# Substitutions in a minibinder for ribonuclease P protein

The target is the ribonuclease P protein component from Thermotogota.

Target sequence: MNLKDQSLSKNERLRRKADFDRVFKKGKSIVDPFFVVLYVKNGLPFSRIGVSIKRKFGKANSRNRLRRLVKEVYRTNKSAFPNGYDILFIARKDLSDLFKKRKVGFIDMVPVVIRIAEKTGETSDEKDTAVSDRFLQEKDLT

Starting binder sequence: NEVIKFFKKLKIKLNKLKDTDPFRNLLKKYMKRAKKGKSEEEAIEDIIYLFKYFYFESDDDENKKEFLEVFKNNAPSEVYERIKEFFKLL

Modelled complex:
């Protein structure tokens, strides 16, 4: 894979309030113990992501660390996610509590990845294989 | 008109719940918009935004449960279908 494919440029991030509001109003939802994920087609050849963590779940530094970690997991596993969607990952309390105990990794996002692939109808042959291989690899290490 | 009836049910419930001022204020805004002839689709989007705002911002689990019950039992079908995932976990 090209190293450039693991980048997360500014245009691949949800930054404008209008874009967040659009995802809130029009987005479909996946509810998981760790995340609420909102997603909606964006009409672009790439996806844009955002991460939201409530102020009550931690200090600003901790919330920023968790945001960066979720973005890093996305960035290094982009092939497992659909293209052409605005995707907002909203942390739930259980994820914030977990983050206080250990580093959050790709395995914590696998259930959401599987469900978003199912809901979007994206082909998952090579991308799902990569997700499965990482999941099996992480399970063997633990 | 189904949307307006639903707004009225939400108003009644929010007035009975403690610490719901921001949500009541937003509801009043959206009810005014619906009465000014905003499209049914725009009113549905307002309701969904209000729902998500309350779901994520409320700190009181009992208020959340009561609020979700109003939606689960009374929301117009278009609203229900777009938020039903939220009923899986609470």
């Amino acid at each position: 894979m090209n190293l450039k494919d693991q980048s997360l440029s500014k245009n691949e991030r949800l930054r404008r309030k209008a874009d967040f509001d659009r995802v809130f109003k029009k987005g479909k939802s996946i509810v998981d113990p760790f995340f609420v994920v909102l997603y909606v087609k964006n009409g672009l050849p790439f996806s844009r992501i955002g991460v939201s963590i409530k102020r009550k779940f931690g200090k600003a530094n901790s919330r920023n660390r968790l945001r960066r970690l979720v973005k890093e997991v996305y960035r290094t596993n982009k092939s497992a996610f659909p293209n052409g969607y605005d995707i907002l990952f909203i942390a739930r309390k259980d994820l914030s509590d977990l983050f206080k105990k250990r580093k959050v990794g790709f395995i914590d996002m696998v259930p959401v990845v599987i469900r978003i692939a199912e809901k979007t109808g994206e082909t998952s042959d090579e991308k799902d294989t990569a997700v499965s291989d990482r999941f099996l690899q992480e399970k063997d290490l633990t | 008109n189904e949307v307006i009836k639903f707004f009225k049910k939400l108003k009644i419930k929010l007035n009975k719940l403690k610490d719901t001022d921001p949500f009541r204020n937003l509801l009043k805004k959206y009810m005014k918009r619906a009465k000014k002839g905003k499209s049914e689709e725009e009113a549905i989007e307002d309701i969904i935004y209000l729902f998500k705002y309350f779901y994520f911002e409320s700190d009181d689990d009992e208020n959340k449960k009561e609020f979700l019950e109003v939606f689960k039992n009374n929301a117009p079908s278009e609203v229900y279908e777009r938020i039903k995932e939220f009923f899986k976990l609470l």

All structures and binding effects described here come from computation, not from measurement.

## The binder's third helix

Q: The binder's Phe56 rests against the target's Phe24, Val36 and Ile90, and its backbone hydrogen-bonds to target Lys54. What happens with aspartate in place of Phe56?

A: The mutant ranks far lower than the starting sequence, which remains the working design. No reliable bound arrangement emerges, probably because burying a charge against this hydrophobic patch is costly.

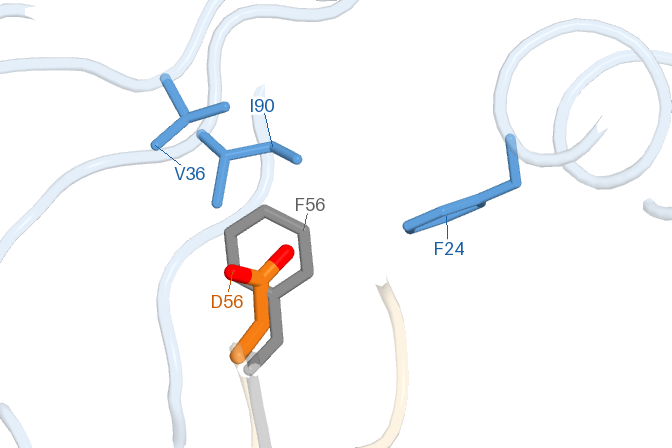
Aspartate (orange) in place of Phe56 (gray), overlaid on the earlier pose, with target Phe24, Val36 and Ile90 in blue. In every panel, a dashed line is a polar contact in that particular model; only those that persist from model to model count as bonds in the text.

Q: The binder's Glu40 makes no lasting contact with the target. Does arginine in its place matter?

A: It is predicted to bind worse, and its placement becomes uncertain. Direct contacts do not explain this, though reversing a negative charge may reduce attraction to a target rich in lysine and arginine.

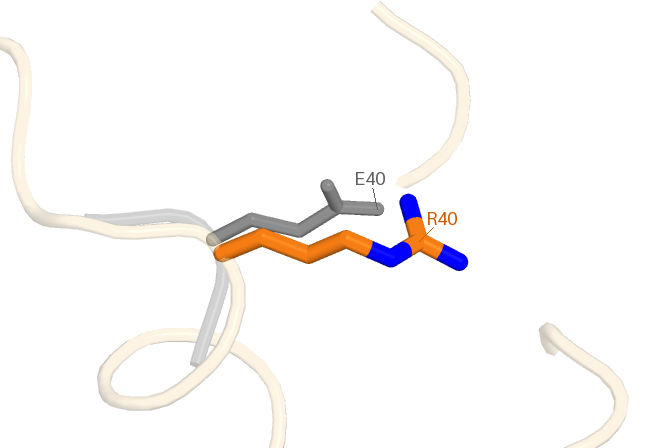
Arginine in place of Glu40, overlaid on the earlier pose, with no target residue near enough to draw.

## The target's strand at Val31 and helix at Lys25

Q: Glu85, in the binder's fifth helix, touches target Ser29 and Val31, hydrogen-bonds to the Val31 backbone, and forms salt bridges with target Arg115 and Lys119. How does aspartate fare here?

A: The substitution is predicted to be harmless but brings no clear gain, so it is not kept. Asp85 retains the Val31 and Arg115 contacts but not the others. Elsewhere, binder Glu45 gains a salt bridge to target Lys26, while binder Leu89 leaves target Asp32, Pro33 and Arg92. The shorter acid seems to preserve enough of glutamate's role.

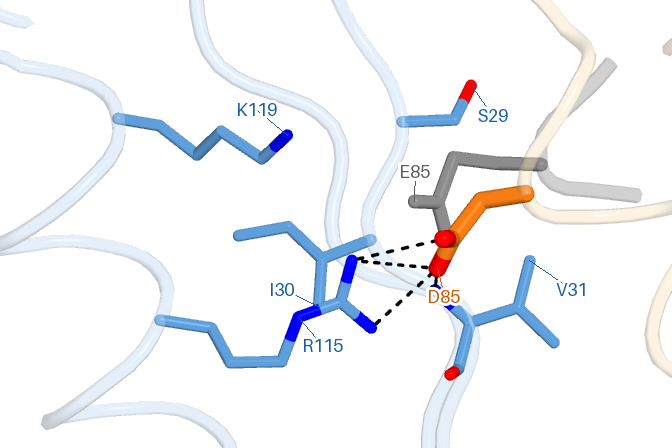
Aspartate in place of Glu85, with target Ser29, Val31, Arg115 and Lys119.

Q: On the third helix, the binder's Asp46 forms a salt bridge with target Lys25. What does phenylalanine in place of Asp46 do?

A: This mutant is expected to be a much weaker binder. It has no dependable pose, plausibly because the ring cannot replace the charge pairing.

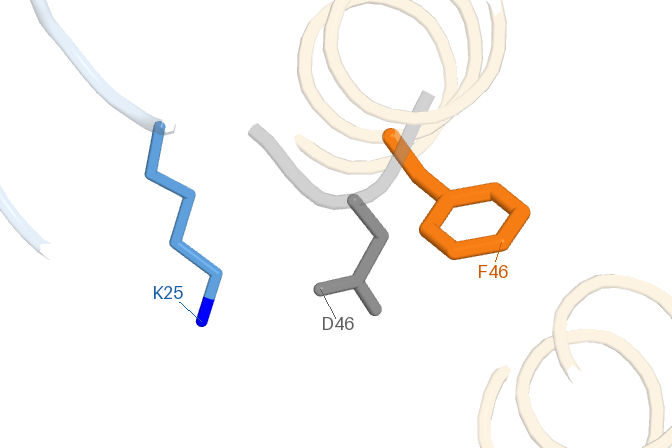
Phenylalanine in place of Asp46, with target Lys25.

Q: The binder's Lys52 lies against target Phe24 and hydrogen-bonds to the target backbone at Phe24 and Gly27. What about tryptophan in its place?

A: Tryptophan ranks lower, and the binder cannot be placed with confidence. Lysine's slender, flexible chain probably reaches backbone oxygens that a rigid indole cannot.

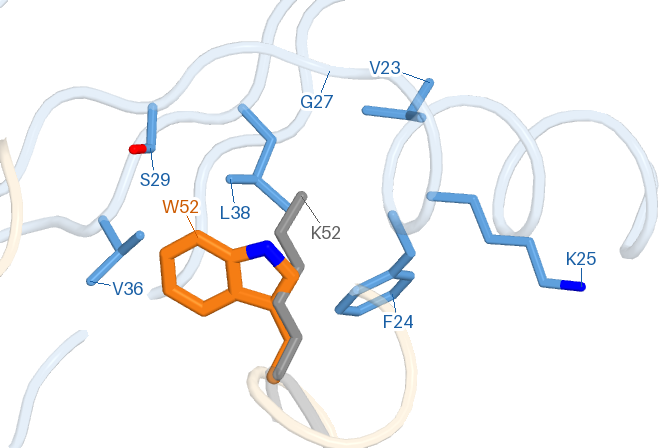
Tryptophan in place of Lys52, overlaid on the earlier pose, with target Phe24, Gly27, Ser29 and Leu38.

Q: The working design still has Glu85, bonded to the target's Val31 backbone and paired with its Arg115 and Lys119. What follows from phenylalanine in place of Glu85?

A: Binding is predicted to be far worse, with no settled complex. Unlike glutamate or aspartate, the ring offers neither a charge nor a good hydrogen-bond acceptor, which likely explains the difference.

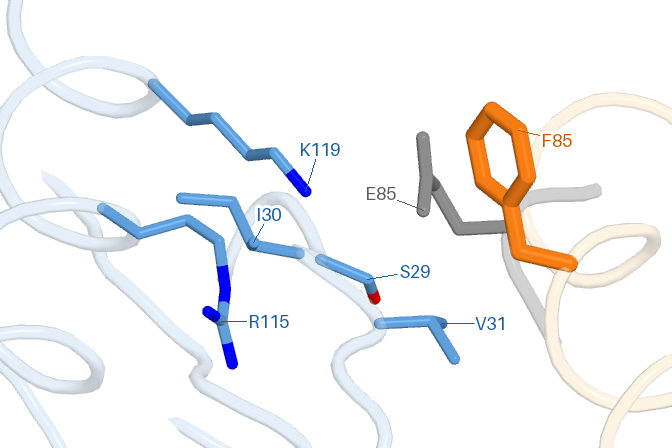
Phenylalanine in place of Glu85, with target Ser29, Val31, Arg115 and Lys119.

Q: Threonine is small and polar. How does it do in place of the binder's Asp46, the partner of target Lys25?

A: It ranks far lower and leaves the pose unresolved. Since both a small and a large neutral residue fare poorly, the missing charge is a likelier cause than size.

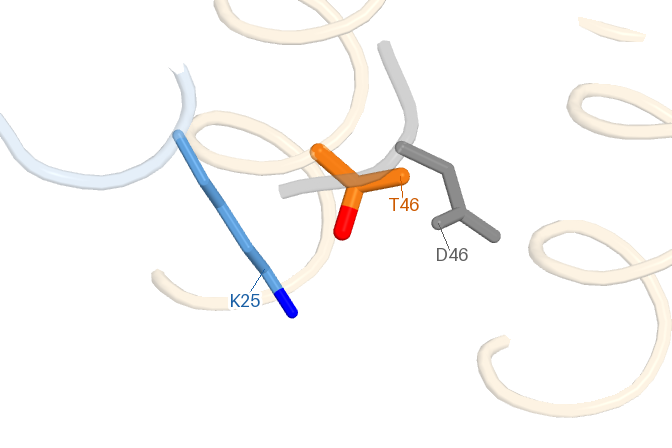
Threonine in place of Asp46, with target Lys25.

## The target's loop at Lys54 and its exposed strands

Q: The binder's Glu57, late in the third helix, only grazes target Lys54. What is the effect of leucine in its place?

A: Leucine is predicted to be very harmful, and no clear binding mode appears. So light a contact hardly explains this, although the acid may attract nearby target lysines from a distance.

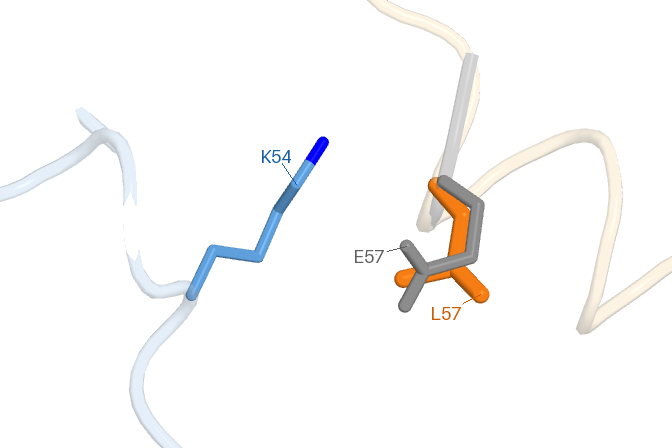
Leucine in place of Glu57, overlaid on the earlier pose, with target Lys54.

Q: Glutamine has nearly the shape of glutamate. What if it stands in place of the binder's Glu85, beside target Val31, Arg115 and Lys119?

A: A much weaker binder is expected, with no trustworthy pose. Of the replacements tried here only aspartate is tolerated, suggesting that charge matters more than length.

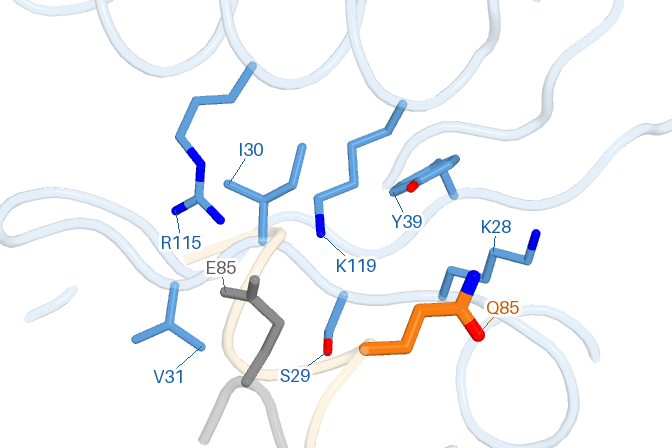
Glutamine in place of Glu85, overlaid on the earlier pose, with target Ser29, Val31, Arg115 and Lys119.

Q: Near the binder's C terminus, Leu89 nestles against target Val31, Asp32, Pro33 and Arg92. How does arginine in place of Leu89 compare?

A: The mutant ranks far lower and finds no definite position. Arginine probably suits the nonpolar Val31 and Pro33 poorly, and Arg92 may repel it.

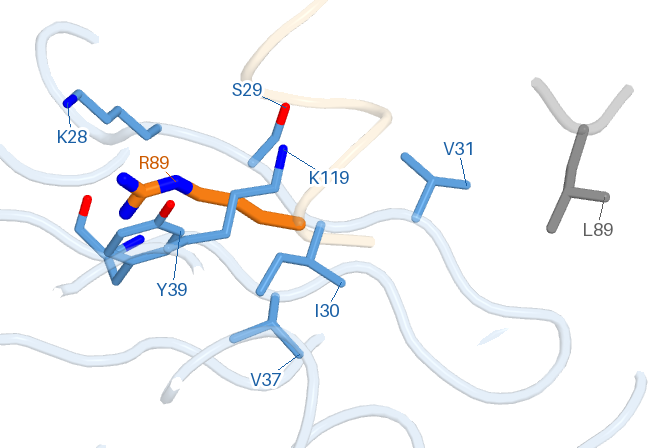
Arginine in place of Leu89, overlaid on the earlier pose, with target Ser29, Val31, Tyr39 and Lys119.

Q: The binder's Phe86, also in the fifth helix, covers the target's strand residues Ser29, Val31 and Val36. What comes of glutamate in its place?

A: It is predicted to bind far worse, and its contacts cannot be assigned reliably. Even on a positively charged target, an acid appears unwelcome over exposed valines.

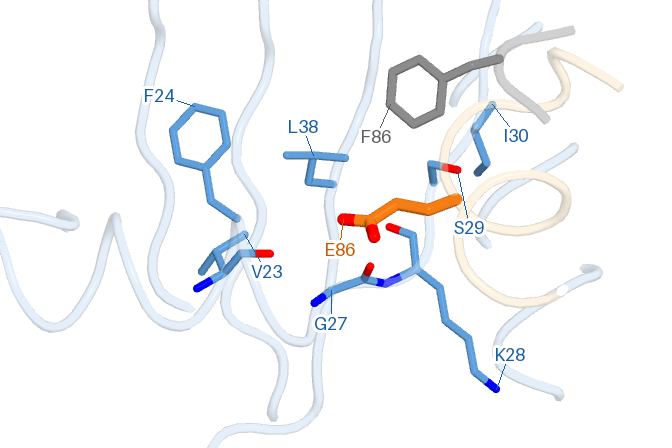
Glutamate in place of Phe86, overlaid on the earlier pose, with target Phe24, Ser29 and Leu38.

Q: Asp59, in a binder loop, forms salt bridges with target Lys54 and Lys56 and leans on the latter. What does glycine in place of Asp59 bring?

A: This substitution is predicted to be very harmful, leaving the complex ill defined. Glycine removes the charge and may also loosen the loop, and either could be responsible.

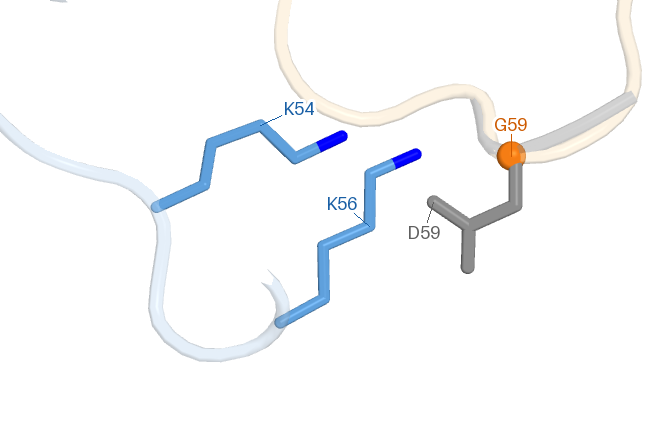
Glycine in place of Asp59, overlaid on the earlier pose, with target Lys54 and Lys56.

## The surface around the target's Phe24

Q: The binder's Phe56 still sits on target Phe24, Val36 and Ile90, with its backbone bonded to target Lys54. What happens with valine in its place?

A: The mutant is expected to be a stronger binder and becomes the working design. Val56 keeps all those contacts. Binder Tyr49 now touches and hydrogen-bonds to target Asp21, and binder Glu45 gains a salt bridge to target Lys26, while binder Leu89 loses target Arg92. Valine, unlike aspartate, keeps this position hydrophobic, and its smaller size may let the helix seat more comfortably.

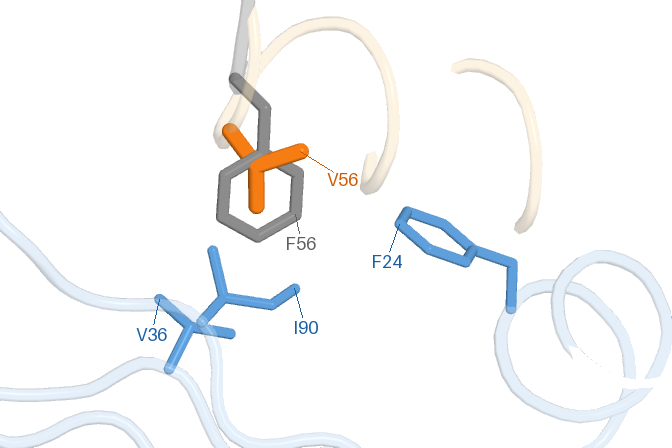
Valine in place of Phe56, with target Phe24, Val36 and Ile90.

Q: Arg82, in the binder's fifth helix, just brushes target Lys25. How does tryptophan in place of Arg82 fare?

A: It ranks far lower than the working design, with no convincing pose. The old contact offers little explanation, though the bulky ring might crowd the interface or disturb the binder's fold.

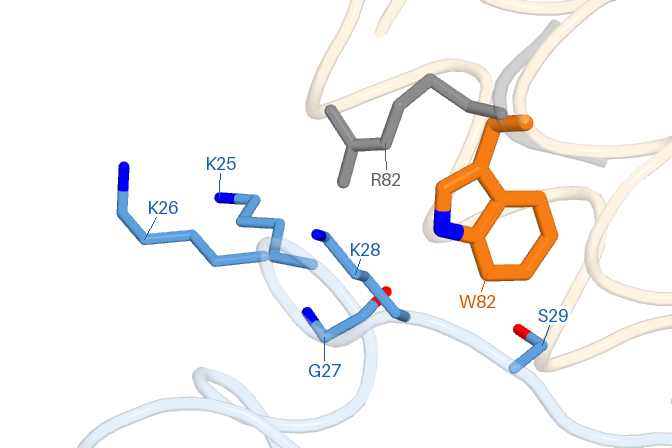
Tryptophan in place of Arg82, overlaid on the earlier pose, with target Lys25 through Ser29.

Q: The binder's Tyr49 lies across target Asp21, Phe24 and Lys25 and hydrogen-bonds to Asp21. What about phenylalanine, the same ring without the hydroxyl, in its place?

A: This mutant is predicted to bind far better, so Phe49 joins Val56 in the working design. The ring keeps its packing without the hydrogen bond. Binder Lys52 gains a hydrogen bond to target Ser29, and binder Tyr55 meets target Arg92. Binder Glu85 loses its salt bridge to target Arg115, but binder Lys88 is no longer near the like charges of target Arg115 and Lys119. Perhaps the hydroxyl costs more to strip of water than its bond repays, or holds the helix in a less favorable position.

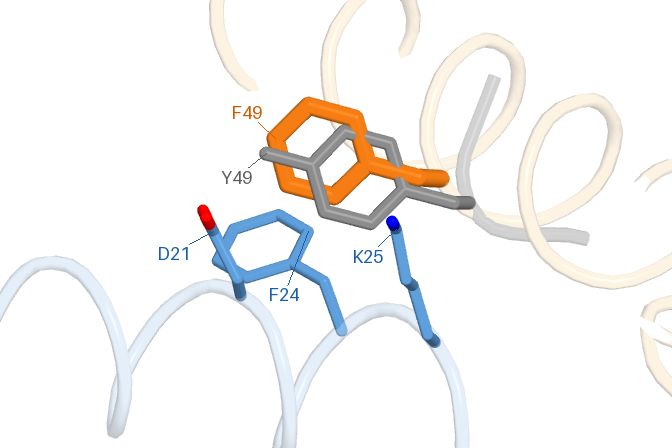
Phenylalanine in place of Tyr49, with target Asp21, Phe24 and Lys25.

Q: The binder's neighboring Ile48 makes only glancing contact with target Phe24 and Lys25. What does alanine in place of Ile48 do?

A: Alanine is predicted to be very harmful. It has no stable target contact, and the binder shifts: its Glu45 no longer packs against target Lys26, its Phe49 leaves target Asp21, and its Lys52 loses the bond to target Ser29. Isoleucine probably braces the interface from behind.

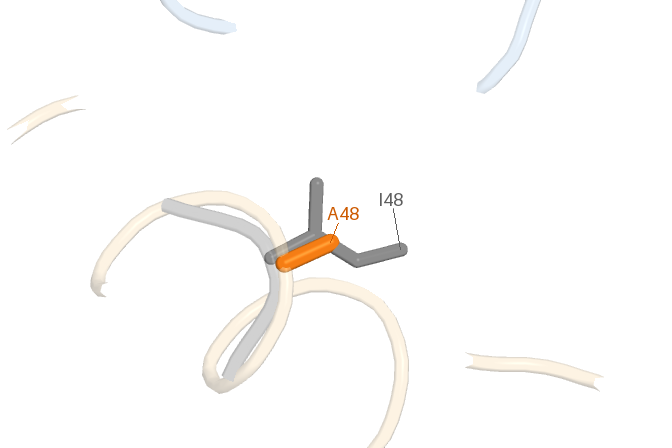
Alanine in place of Ile48, with the old binder overlaid on the new pose and no target residue near enough to draw.

Q: Methionine is hydrophobic and flexible. How does it do in place of the binder's Phe86, over target Ser29, Val31 and Val36?

A: A much weaker binder is expected, with no well-defined pose, so Phe86 stays. Together with the glutamate mutant, this suggests that the position needs the ring's bulk or flat shape as well as its hydrophobicity.

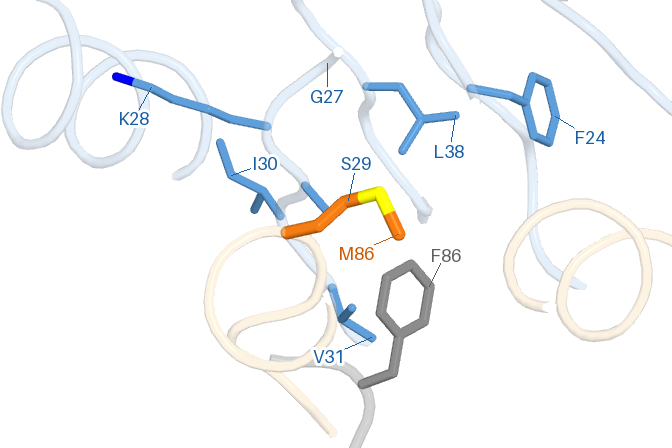
Methionine in place of Phe86, overlaid on the earlier pose, with target Phe24, Ser29, Val31 and Leu38.

## The whole interface

The best design has valine in place of Phe56 and phenylalanine in place of Tyr49. It is predicted to bind far better than the starting design, through a confidently modelled interface.

Final binder sequence: NEVIKFFKKLKIKLNKLKDTDPFRNLLKKYMKRAKKGKSEEEAIEDIIFLFKYFYVESDDDENKKEFLEVFKNNAPSEVYERIKEFFKLL

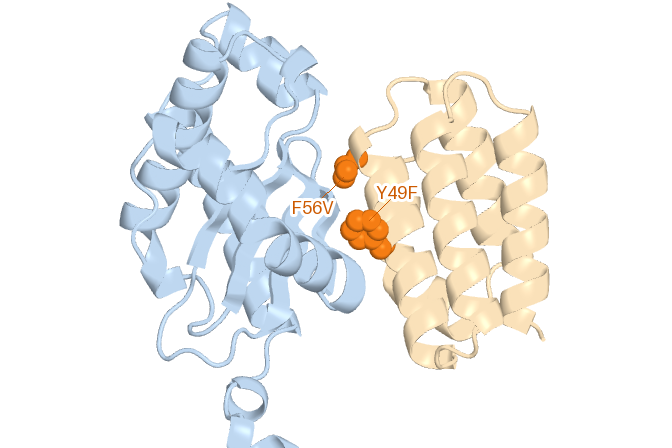
The final complex, with the target pale blue, the binder pale orange, and the binder's Phe49 and Val56 side chains as orange spheres.

The predictions favor a binder that covers the target's Phe24, Val31, Val36 and Ile90 with well-fitted hydrophobic side chains. On the binder, that means phenylalanine rather than tyrosine at 49, compact valine at 56, phenylalanine at 86 and leucine at 89, with Ile48 as a likely support. Binder Lys52 supplies hydrogen bonds to the target's backbone and Ser29, while binder Tyr55, never varied, lies on target Val31 and Val36 and hydrogen-bonds to target Arg92.

Around this center, the predictions favor acids facing the target's lysines: binder Asp46 at Lys25, Glu57 at Lys54, and Asp59 at Lys54 and Lys56. An acid is also preferred at binder position 85 in the starting design, although Glu85 is not among the final interface contacts.

They argue against neutralizing those acids, putting charges on the hydrophobic patch, or introducing tryptophan at binder positions 52 or 82. They also caution against treating residues with little or no target contact as free to change, since the substitutions at the binder's Glu40, Ile48, Glu57 and Arg82 all rank lower.